# Replacements in an antibody Fv modelled against a Kribbella acetyltransferase

The target was a putative GNAT family acetyltransferase from Kribbella: MDNDDVTVADAPEHHRYEARDASGALMGIATYRRTSDHITFLHTETMPEFQGRGVAGKVARQSLEDARAAGIKVRPACPYYIQYFEKHPEYADLLEGVAS

The starting antibody Fv was: VH: EVQLQQSGPELVQPGASVKISCKTSGYGFSIQRHHWVKQSHGKSLEWIGGILPLIGKISYKQSFKDKATLTVDKSSSTAYMELNSLTSEDSAVYYCATDVEDYWGQGTLVTVSA VL: DILLTQSPAILSVSPGERVSFSCRASQSIEDELHWFQQRINGSPRLLIEYASEPVSGIPSRFSGSGSGTDFTLTINSVESEDIADYYCQQGYTFRYTFGSGTKLEIK

Predicted complex (target, then binder):
């Protein structure tokens, strides 16, 4: 139910990924800094009314899939992304210093 | 929150080895890059090397390649640096740090006495 | 490896003056330049990350600017507690490098 209503997209004008529901309401964010070689995720936040619905996980998954598709490495610098990599070792190839 | 706690000061003889520990409390030990930095008295900071535990990536500054050995113990969330064949030029404060910029250990003073 | 050149080696100023610290990289590091303060007998303390972003708890008199190869740390109005060494550090590559530092003295 909640998973089907969540759209995650990069908002480069705000230097963040955004999760939105079908009405366009902002559910959560992951802010970042990007260079030509890597993206560093600095802060993750889920809006209070959307907590407990897996929003942060959907943002993390989409952002990591995008990084893989772009050939860009990832530096997890916020607590959520650090824990996400621990729980999802299938993304370990994205960590800087790993040959693809 | 991540915190780094280093082992205490060492007074050692020339030719000996020393192993400094850096325990990470909190989360993320395996996916953070753990760096070691030397600061000789009155001198600037010098990167020694770094290790990324999850994938076993290790890199050293060339001048430390035969001096320092970086290891980890994932079960205790502890990074280690061993310095071998100590001379007076190895007397320094040694810091551990992670790739999150706010997290440096308190430093470990190593004194190599004649 | 990426060289960071800090200048000058020593800055000597009076309380209340504006002071600027320079760091130049041997190649572009985009915005991945970080500034540290180290007081005598203290550990390094992060002031500014990513060239221009003050970390939480840092006095507002500290600011950073620059991108690419040329970077500046500024103290708008120096206080006596700012007596310290200041280092730049690049985190662009896995192989970190540091500048040689600038010593700030207060007259």
């Amino acid at each position: 139910m909640d998973n089907d209503d969540v759209t995650v997209a990069d908002a480069p004008e705000h230097h963040r990924y955004e999760a939105r529901d079908a009405s366009g309401a902002l559910m959560g964010i992951a802010t970042y800094r990007r260079t030509s070689d890597h993206i560093t995720f600095l802060h993750t936040e889920t809006m209070p009314e959307f907590q407990g619905r897996g929003v942060a996980g959907k943002v993390a998954r989409q952002s990591l899939e995008d990084a893989r598709a772009a050939g860009i490495k990832v530096r997890p610098a916020c607590p959520y992304y650090i824990q996400y990599f621990e729980k999802h070792p299938e993304y370990a190839d994205l960590l800087e210093g790993v040959a693809s | 929150e991540v915190q780094l706690q280093q082992s205490g000061p060492e007074l050692v003889q020339p030719g000996a080895s020393v192993k400094i520990s850096c325990k990470t409390s909190g989360y993320g030990f395996s996916i953070q890059r753990h760096h070691w930095v030397k600061q000789s008295h009155g001198k600037s900071l010098e990167w020694i090397g770094g290790i990324l535990p999850l994938i076993g990536k290790i890199s050293y500054k060339q001048s430390f390649k035969d001096k320092a050995t970086l290891t980890v113990d994932k079960s205790s969330s502890t990074a280690y640096m061993e310095l071998n064949s100590l001379t007076s030029e190895d007397s320094a404060v040694y810091y551990c740090a992670t790739d999150v910029e706010d997290y440096w250990g308190q430093g470990t003073l190593v004194t190599v006495s004649a | 490896d990426i060289l960071l050149t800090q200048s000058p080696a020593i800055l000597s100023v009076s309380p209340g003056e504006r002071v600027s610290f320079s760091c130049r990289a041997s190649q572009s590091i985009e915005d991945e330049l970080h500034w540290f303060q180290q007081r005598i007998n203290g550990s390094p303390r992060l002031l500014i990350e990513y060239a221009s972003e003050p970390v939480s708890g840092i006095p507002s008199r500290f600011s950073g600017s620059g991108s690419g190869t040329d970077f500046t740390l500024t103290i708008n109005s120096v206080e006596s507690e700012d007596i310290a060494d200041y280092y730049c550090q690049q985190g662009y590559t896995f192989r970190y490098t540091f500048g040689s530092g600038t010593k700030l003295e207060i007259k």

The site combined a helical patch around target Ile82 and Glu86, strands bearing Arg33, Thr35 and Arg75, and the loop from Leu95 to Val98. Numbering is sequential along each chain. Every structure and binding outcome here came from computational prediction rather than measurement. Each candidate was built on, and compared with, the best design so far, called the reference.

## Heavy-chain Val31

The first candidate had valine in place of heavy-chain Ile31, which lay against target Ile82, Phe85, Glu86 and Leu95. Its predicted effect was to improve binding, and it became the reference. Valine kept all but the Leu95 contact, and heavy-chain Ile55 reached target Ala92. The smaller branched side chain may have fitted more easily.

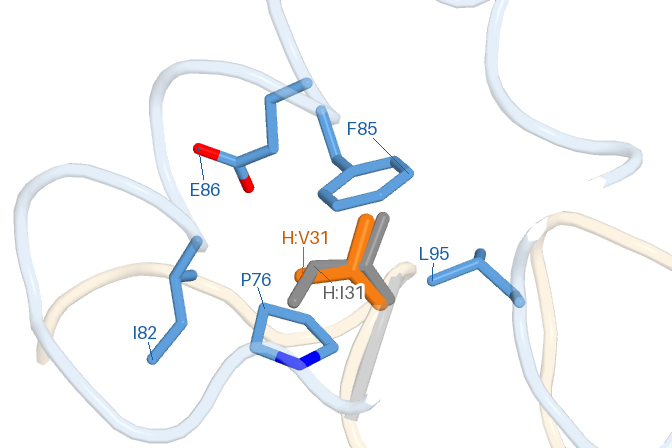
Heavy-chain Ile31 (gray) and its valine replacement (orange) beside target Ile82, Phe85, Glu86 and Leu95 (blue). In every panel, a dashed line is a polar contact in that particular model; some don't hold up in repeat predictions, and the text doesn't count them.

## Light-chain Arg91 and Lys92

Arginine stood in place of light-chain Gly91 and lysine in place of Tyr92. Both original backbones hydrogen-bonded to target Arg75, and the tyrosine touched Thr35 and His38. The computed verdict was neutral, and the reference stood. Both bonds survived, and a salt bridge from lysine to target Asp37 perhaps offset the lost ring packing.

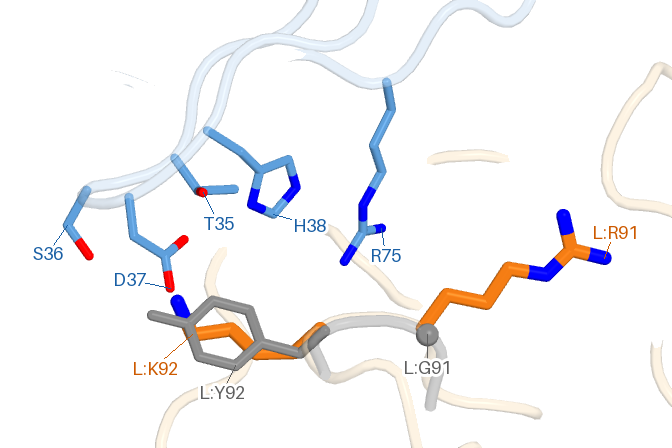
Light-chain Arg91 and Lys92 with target Thr35, Asp37 and Arg75.

## Heavy-chain Met54 and light-chain Asp50

Methionine went in place of heavy-chain Leu54, which touched target Ala92, and aspartate in place of light-chain Tyr50, which touched target Arg33 and Leu42. Predicted binding remained about level, and neither was kept. Methionine added target Leu95, while aspartate paired with target Arg33 as light-chain Glu53 let go, apparently exchanging one salt bridge for another.

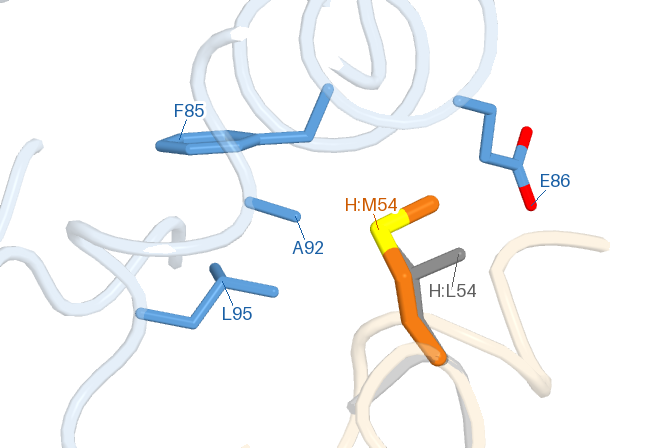
Heavy-chain Met54 with target Ala92 and Leu95.

## Heavy-chain Thr58 and light-chain Glu31

This candidate carried threonine in place of heavy-chain Ile58, which lacked steady target contact, and glutamate in place of light-chain Asp31, which formed a salt bridge with target Arg33. Together they improved predicted binding and were carried forward. Glutamate kept the bridge and threonine stayed uninvolved. Heavy-chain Arg33 no longer sat close to target Arg75, possibly easing repulsion.

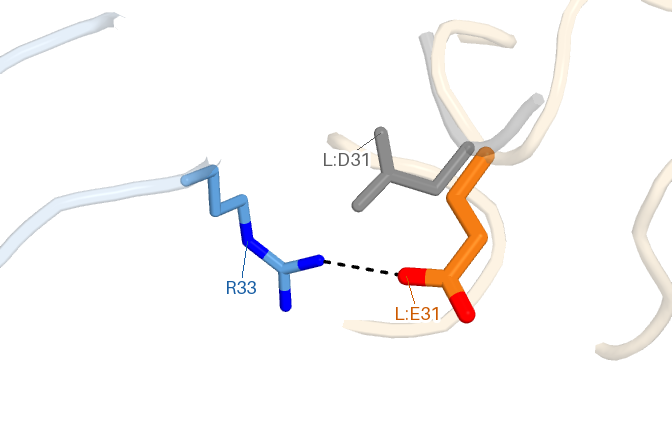
Light-chain Glu31 with target Arg33.

## Light-chain Ser32 and Asp92

Serine took the place of light-chain Glu32, which bonded to target His38 and Arg75, and aspartate that of light-chain Tyr92, which contacted target Thr35, Ser36 and Arg75. The prediction was strongly unfavorable, and both were dropped. No reliable binding arrangement emerged, though aspartate may have been repelled by target Asp37.

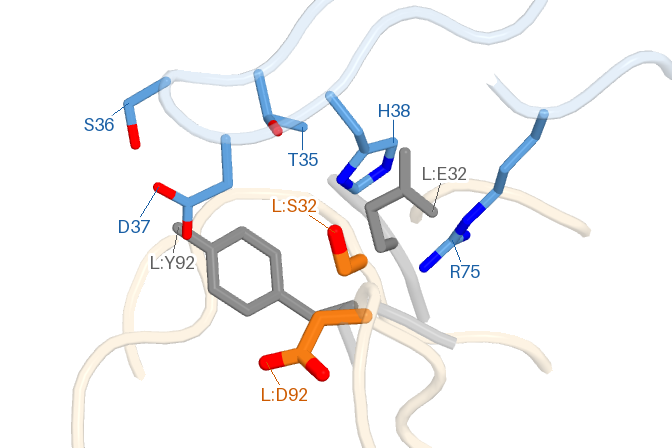
Light-chain Ser32 and Asp92, overlaid on the reference pose, with target Asp37, His38 and Arg75.

## Light-chain Ala32 and Leu92

The same contacts were at stake with alanine in place of light-chain Glu32 and leucine in place of Tyr92. Modelled binding held roughly steady, leaving the reference unchanged. Alanine only grazed target Thr35, while leucine packed there and added a backbone hydrogen bond. Heavy-chain Asp99 engaged target Arg75, perhaps compensating for lost light-chain bonds.

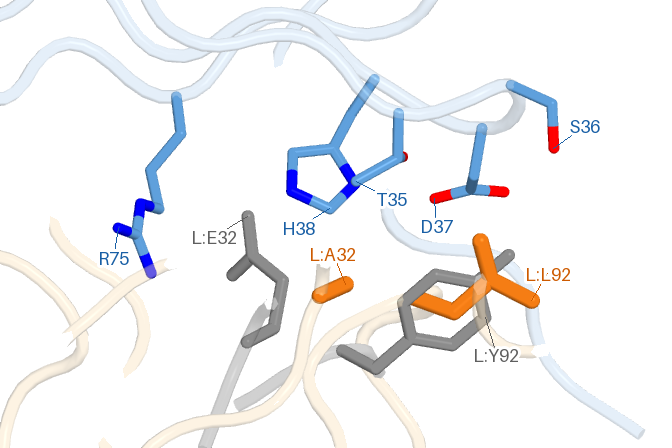
Light-chain Ala32 and Leu92 with target Thr35, His38 and Arg75.

## Heavy-chain Glu28 and light-chain Pro31

Glutamate stood in place of heavy-chain Gly28, whose backbone bonded to target Glu86, and proline in place of light-chain Glu31, a partner of target Arg33. The pair sharply reduced predicted binding and was discarded. The complex could not be modelled confidently; repulsion from target Glu86 and loop distortion by proline were both plausible.

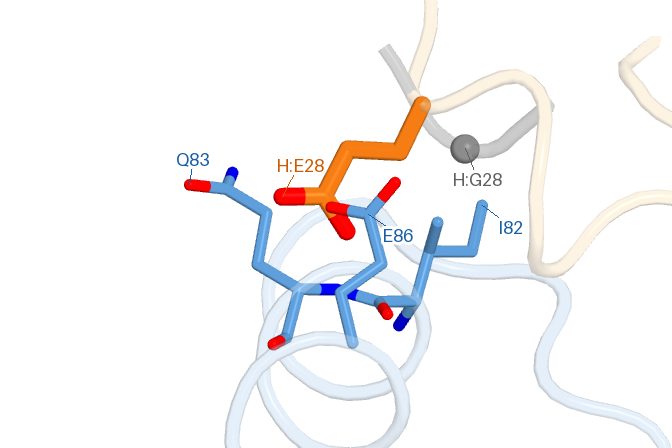
Heavy-chain Glu28, overlaid on the reference pose, with target Ile82, Gln83 and Glu86.

## Heavy-chain Trp57 and light-chain Arg94

Tryptophan went in place of heavy-chain Lys57, which brushed target Gly97 and Ala99, and arginine in place of light-chain Phe94, which rested on target Glu96 and Gly97. The computed assessment was unfavorable, and neither was retained. Tryptophan found no steady contact and arginine merely skimmed the loop, suggesting that useful aromatic packing had been lost.

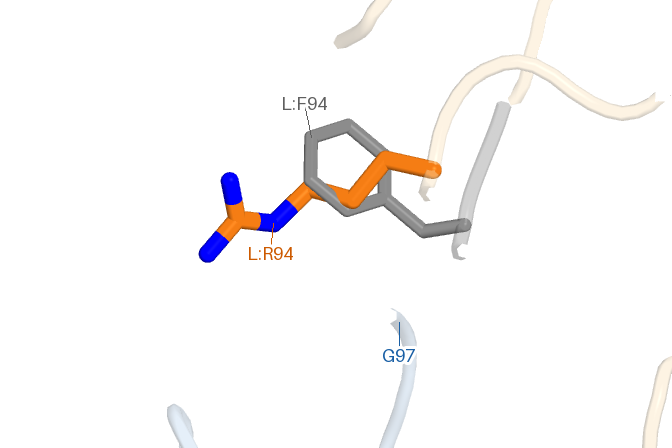
Light-chain Arg94 with target Gly97, the reference overlaid on the candidate's pose.

## Heavy-chain Gly52 and light-chain Lys91

Glycine took the place of heavy-chain Leu52, which touched target Leu95, and lysine that of light-chain Gly91, whose backbone bonded to target Arg75. Predicted binding deteriorated greatly, and the reference stood. No dependable pose emerged. Since light-chain position 91 had tolerated arginine, losing the leucine was the likelier, though unproven, cause.

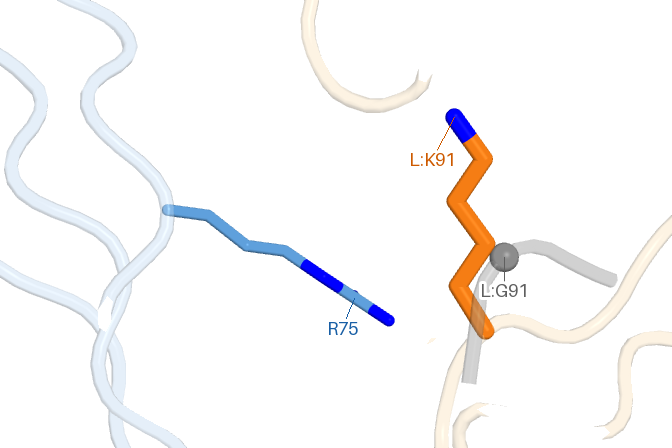
Light-chain Lys91 with target Arg75.

## Heavy-chain Asn33 and light-chain Phe92

Asparagine stood in place of heavy-chain Arg33, which bonded to the backbone of target Glu96, and phenylalanine in place of light-chain Tyr92, which contacted target Thr35, Ser36 and Arg75. This did essentially nothing to predicted binding and was not adopted. Asparagine preserved the bond, and phenylalanine kept only the Thr35 packing, suggesting that the tyrosine hydroxyl was dispensable.

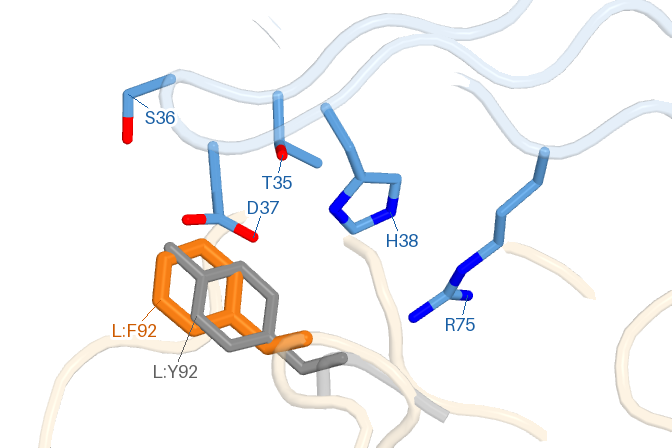
Light-chain Phe92 with target Thr35, Ser36 and Arg75.

## Heavy-chain Asn100 and light-chain Leu92

Asparagine in place of heavy-chain Val100, which touched target Ala77, accompanied leucine in place of light-chain Tyr92, beside target Thr35, Ser36 and Arg75. The prediction was favorable, giving a new reference. All those contacts persisted except the Ser36 bond, and heavy-chain Gln32 reached target Ile82. That packing may have helped, but neither replacement was tested alone.

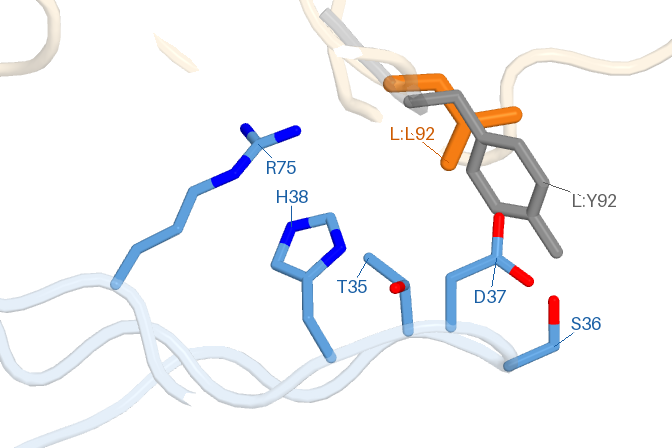
Light-chain Leu92 with target Thr35, Ser36 and Arg75.

## Heavy-chain Tyr28 and light-chain Asp93

Tyrosine went in place of heavy-chain Gly28, the backbone partner of target Glu86, and aspartate in place of light-chain Thr93, which grazed target Arg75. Predicted binding fell far below the reference, and both were dropped. The pose was too uncertain to interpret, although a bulky ring may have crowded the target helix.

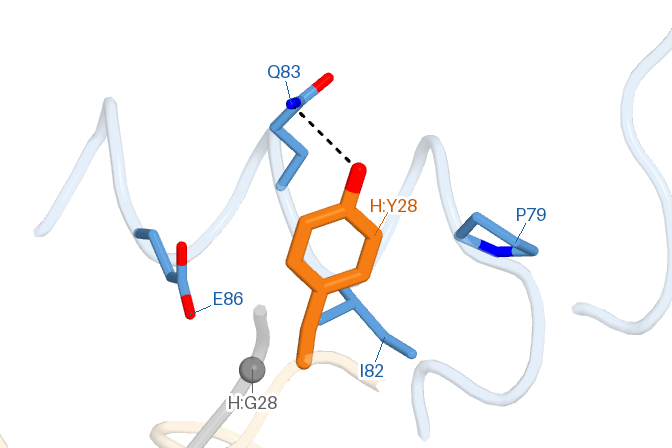
Heavy-chain Tyr28 with target Ile82, Gln83 and Glu86.

## Heavy-chain Leu27 and light-chain His32

Leucine stood in place of heavy-chain Tyr27, which covered target Pro79, Ile82 and Gln83, and histidine in place of light-chain Glu32, which contacted target Thr35 and Arg75. The pair greatly weakened modelled binding and was rejected. The pose shifted: leucine kept only Pro79, histidine bonded to target Asp37, and heavy-chain Gly28 released target Glu86. Disturbing both patches together probably cost the original fit.

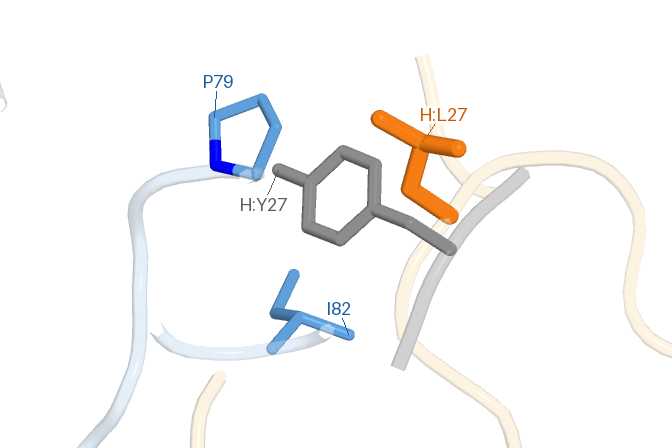
Heavy-chain Leu27 with target Pro79 and Ile82, the reference overlaid on the candidate's pose.

## Heavy-chain Leu32 and light-chain Trp96

This candidate had leucine in place of heavy-chain Gln32, which touched target Ile82, and tryptophan in place of light-chain Tyr96, which lacked steady target contact. The computed verdict was favorable, and both entered the reference. The contacts were unchanged and offered no explanation, though nonpolar leucine may have suited target Ile82 better.

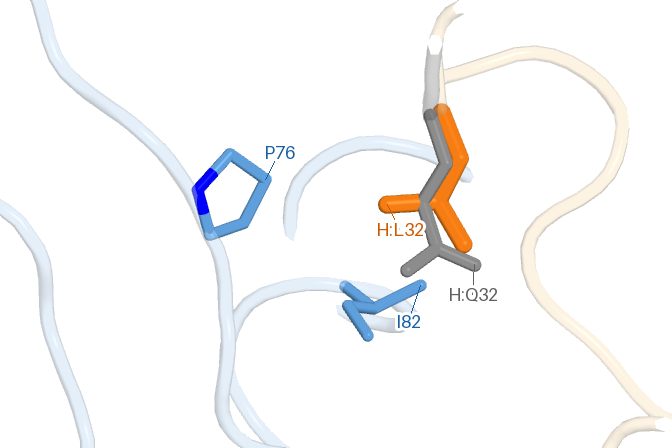
Heavy-chain Leu32 with target Pro76 and Ile82.

## Heavy-chain Ser57 and light-chain Leu53

Serine went in place of heavy-chain Lys57, by then bonded to the backbone of target Gly97, and leucine in place of light-chain Glu53, which formed a salt bridge with target Arg33. Predicted binding improved, and both were kept. Serine scarcely reached Gly97, while leucine lay against target Arg33. Light-chain Tyr50 gained packing and a hydrogen bond with target Thr40, possibly outweighing the lost polar contacts.

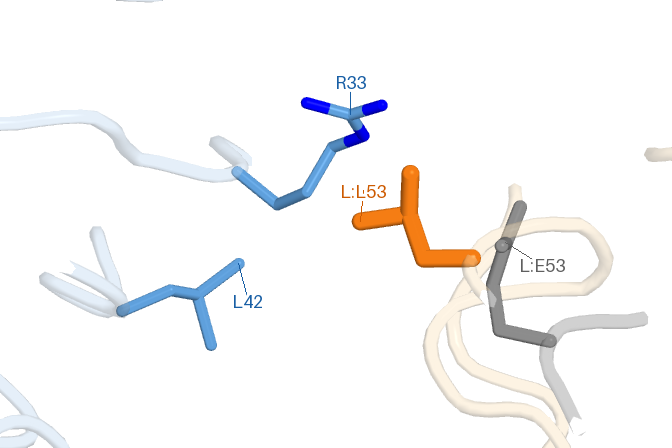
Light-chain Leu53 with target Arg33 and Leu42.

## Heavy-chain Asn28 and light-chain Met32

Asparagine took the place of heavy-chain Gly28, bonded to target Glu86, and methionine that of light-chain Glu32, bonded to target His38 and Arg75. The predicted effect was a large loss of binding, and the reference stood. Asparagine still bonded to Glu86, and methionine touched target Thr35 and His38 without a salt bridge. Heavy-chain Tyr27 lost its helix packing, perhaps displaced by its enlarged neighbor.

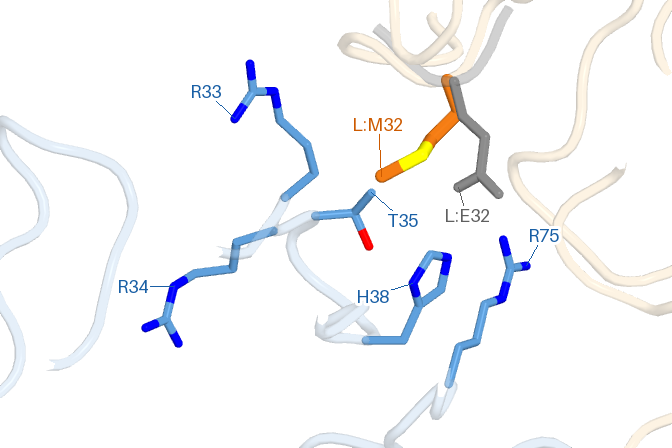
Light-chain Met32 with target Thr35, His38 and Arg75.

## Light-chain Ser31 and Tyr94

Serine stood in place of light-chain Glu31, by then only brushing target Arg33 and Arg34, and tyrosine in place of light-chain Phe94, which touched target Glu96. The prediction was neutral, and neither was adopted. Serine made no steady contact, while tyrosine covered target Glu96 and Gly97. Losing a marginal contact while keeping a ring presumably changed little.

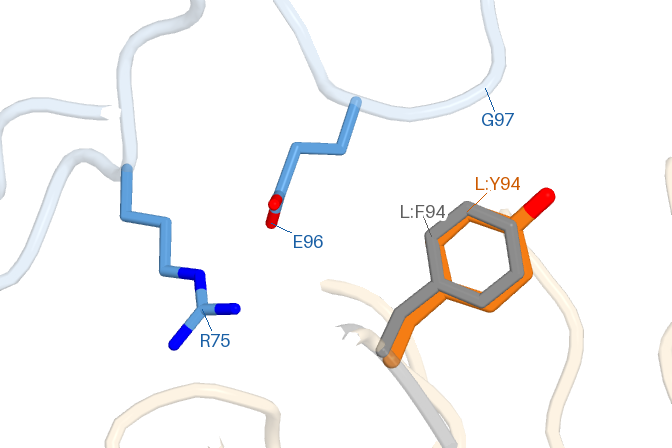
Light-chain Tyr94 with target Glu96 and Gly97.

## The final design and the target's preferences

The best design carried heavy-chain Val31, Leu32, Ser57, Thr58 and Asn100 with light-chain Glu31, Leu53, Leu92 and Trp96. Its interface was confidently modelled, and its predicted binding was far better than at the start.

Its sequence was: VH: EVQLQQSGPELVQPGASVKISCKTSGYGFSVLRHHWVKQSHGKSLEWIGGILPLIGSTSYKQSFKDKATLTVDKSSSTAYMELNSLTSEDSAVYYCATDNEDYWGQGTLVTVSA VL: DILLTQSPAILSVSPGERVSFSCRASQSIEEELHWFQQRINGSPRLLIEYASLPVSGIPSRFSGSGSGTDFTLTINSVESEDIADYYCQQGLTFRWTFGSGTKLEIK

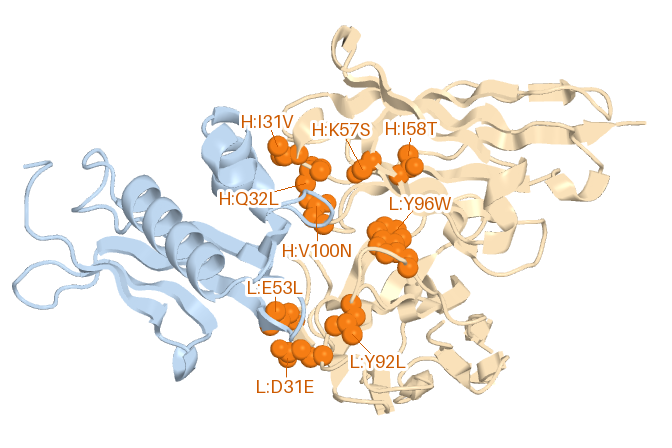
The final complex, with the target pale blue, the binder pale orange and the replaced side chains as orange spheres.

At the target's helical patch, the predictions favored an aromatic ring at heavy-chain position 27, glycine at 28 and aliphatic side chains at 31 and 32. Along the strands, they favored acidic light-chain Glu32 facing target His38 and Arg75, backbone bonds from light-chain positions 91 and 92 to that arginine, and leucine against target Thr35. Around target Arg33, packing by light-chain Tyr50 and Leu53 served without a salt bridge, while the target loop appeared to suit a ring at light-chain position 94.

The predictions disfavored every candidate that gave heavy-chain Gly28 a side chain, as well as those that shrank heavy-chain Tyr27 or Leu52 or put aspartate at light-chain position 92 or 93. Loss of light-chain Glu32 was tolerated only with alanine, alongside Leu92. All these replacements came in pairs, so each warning remained an inference about its position.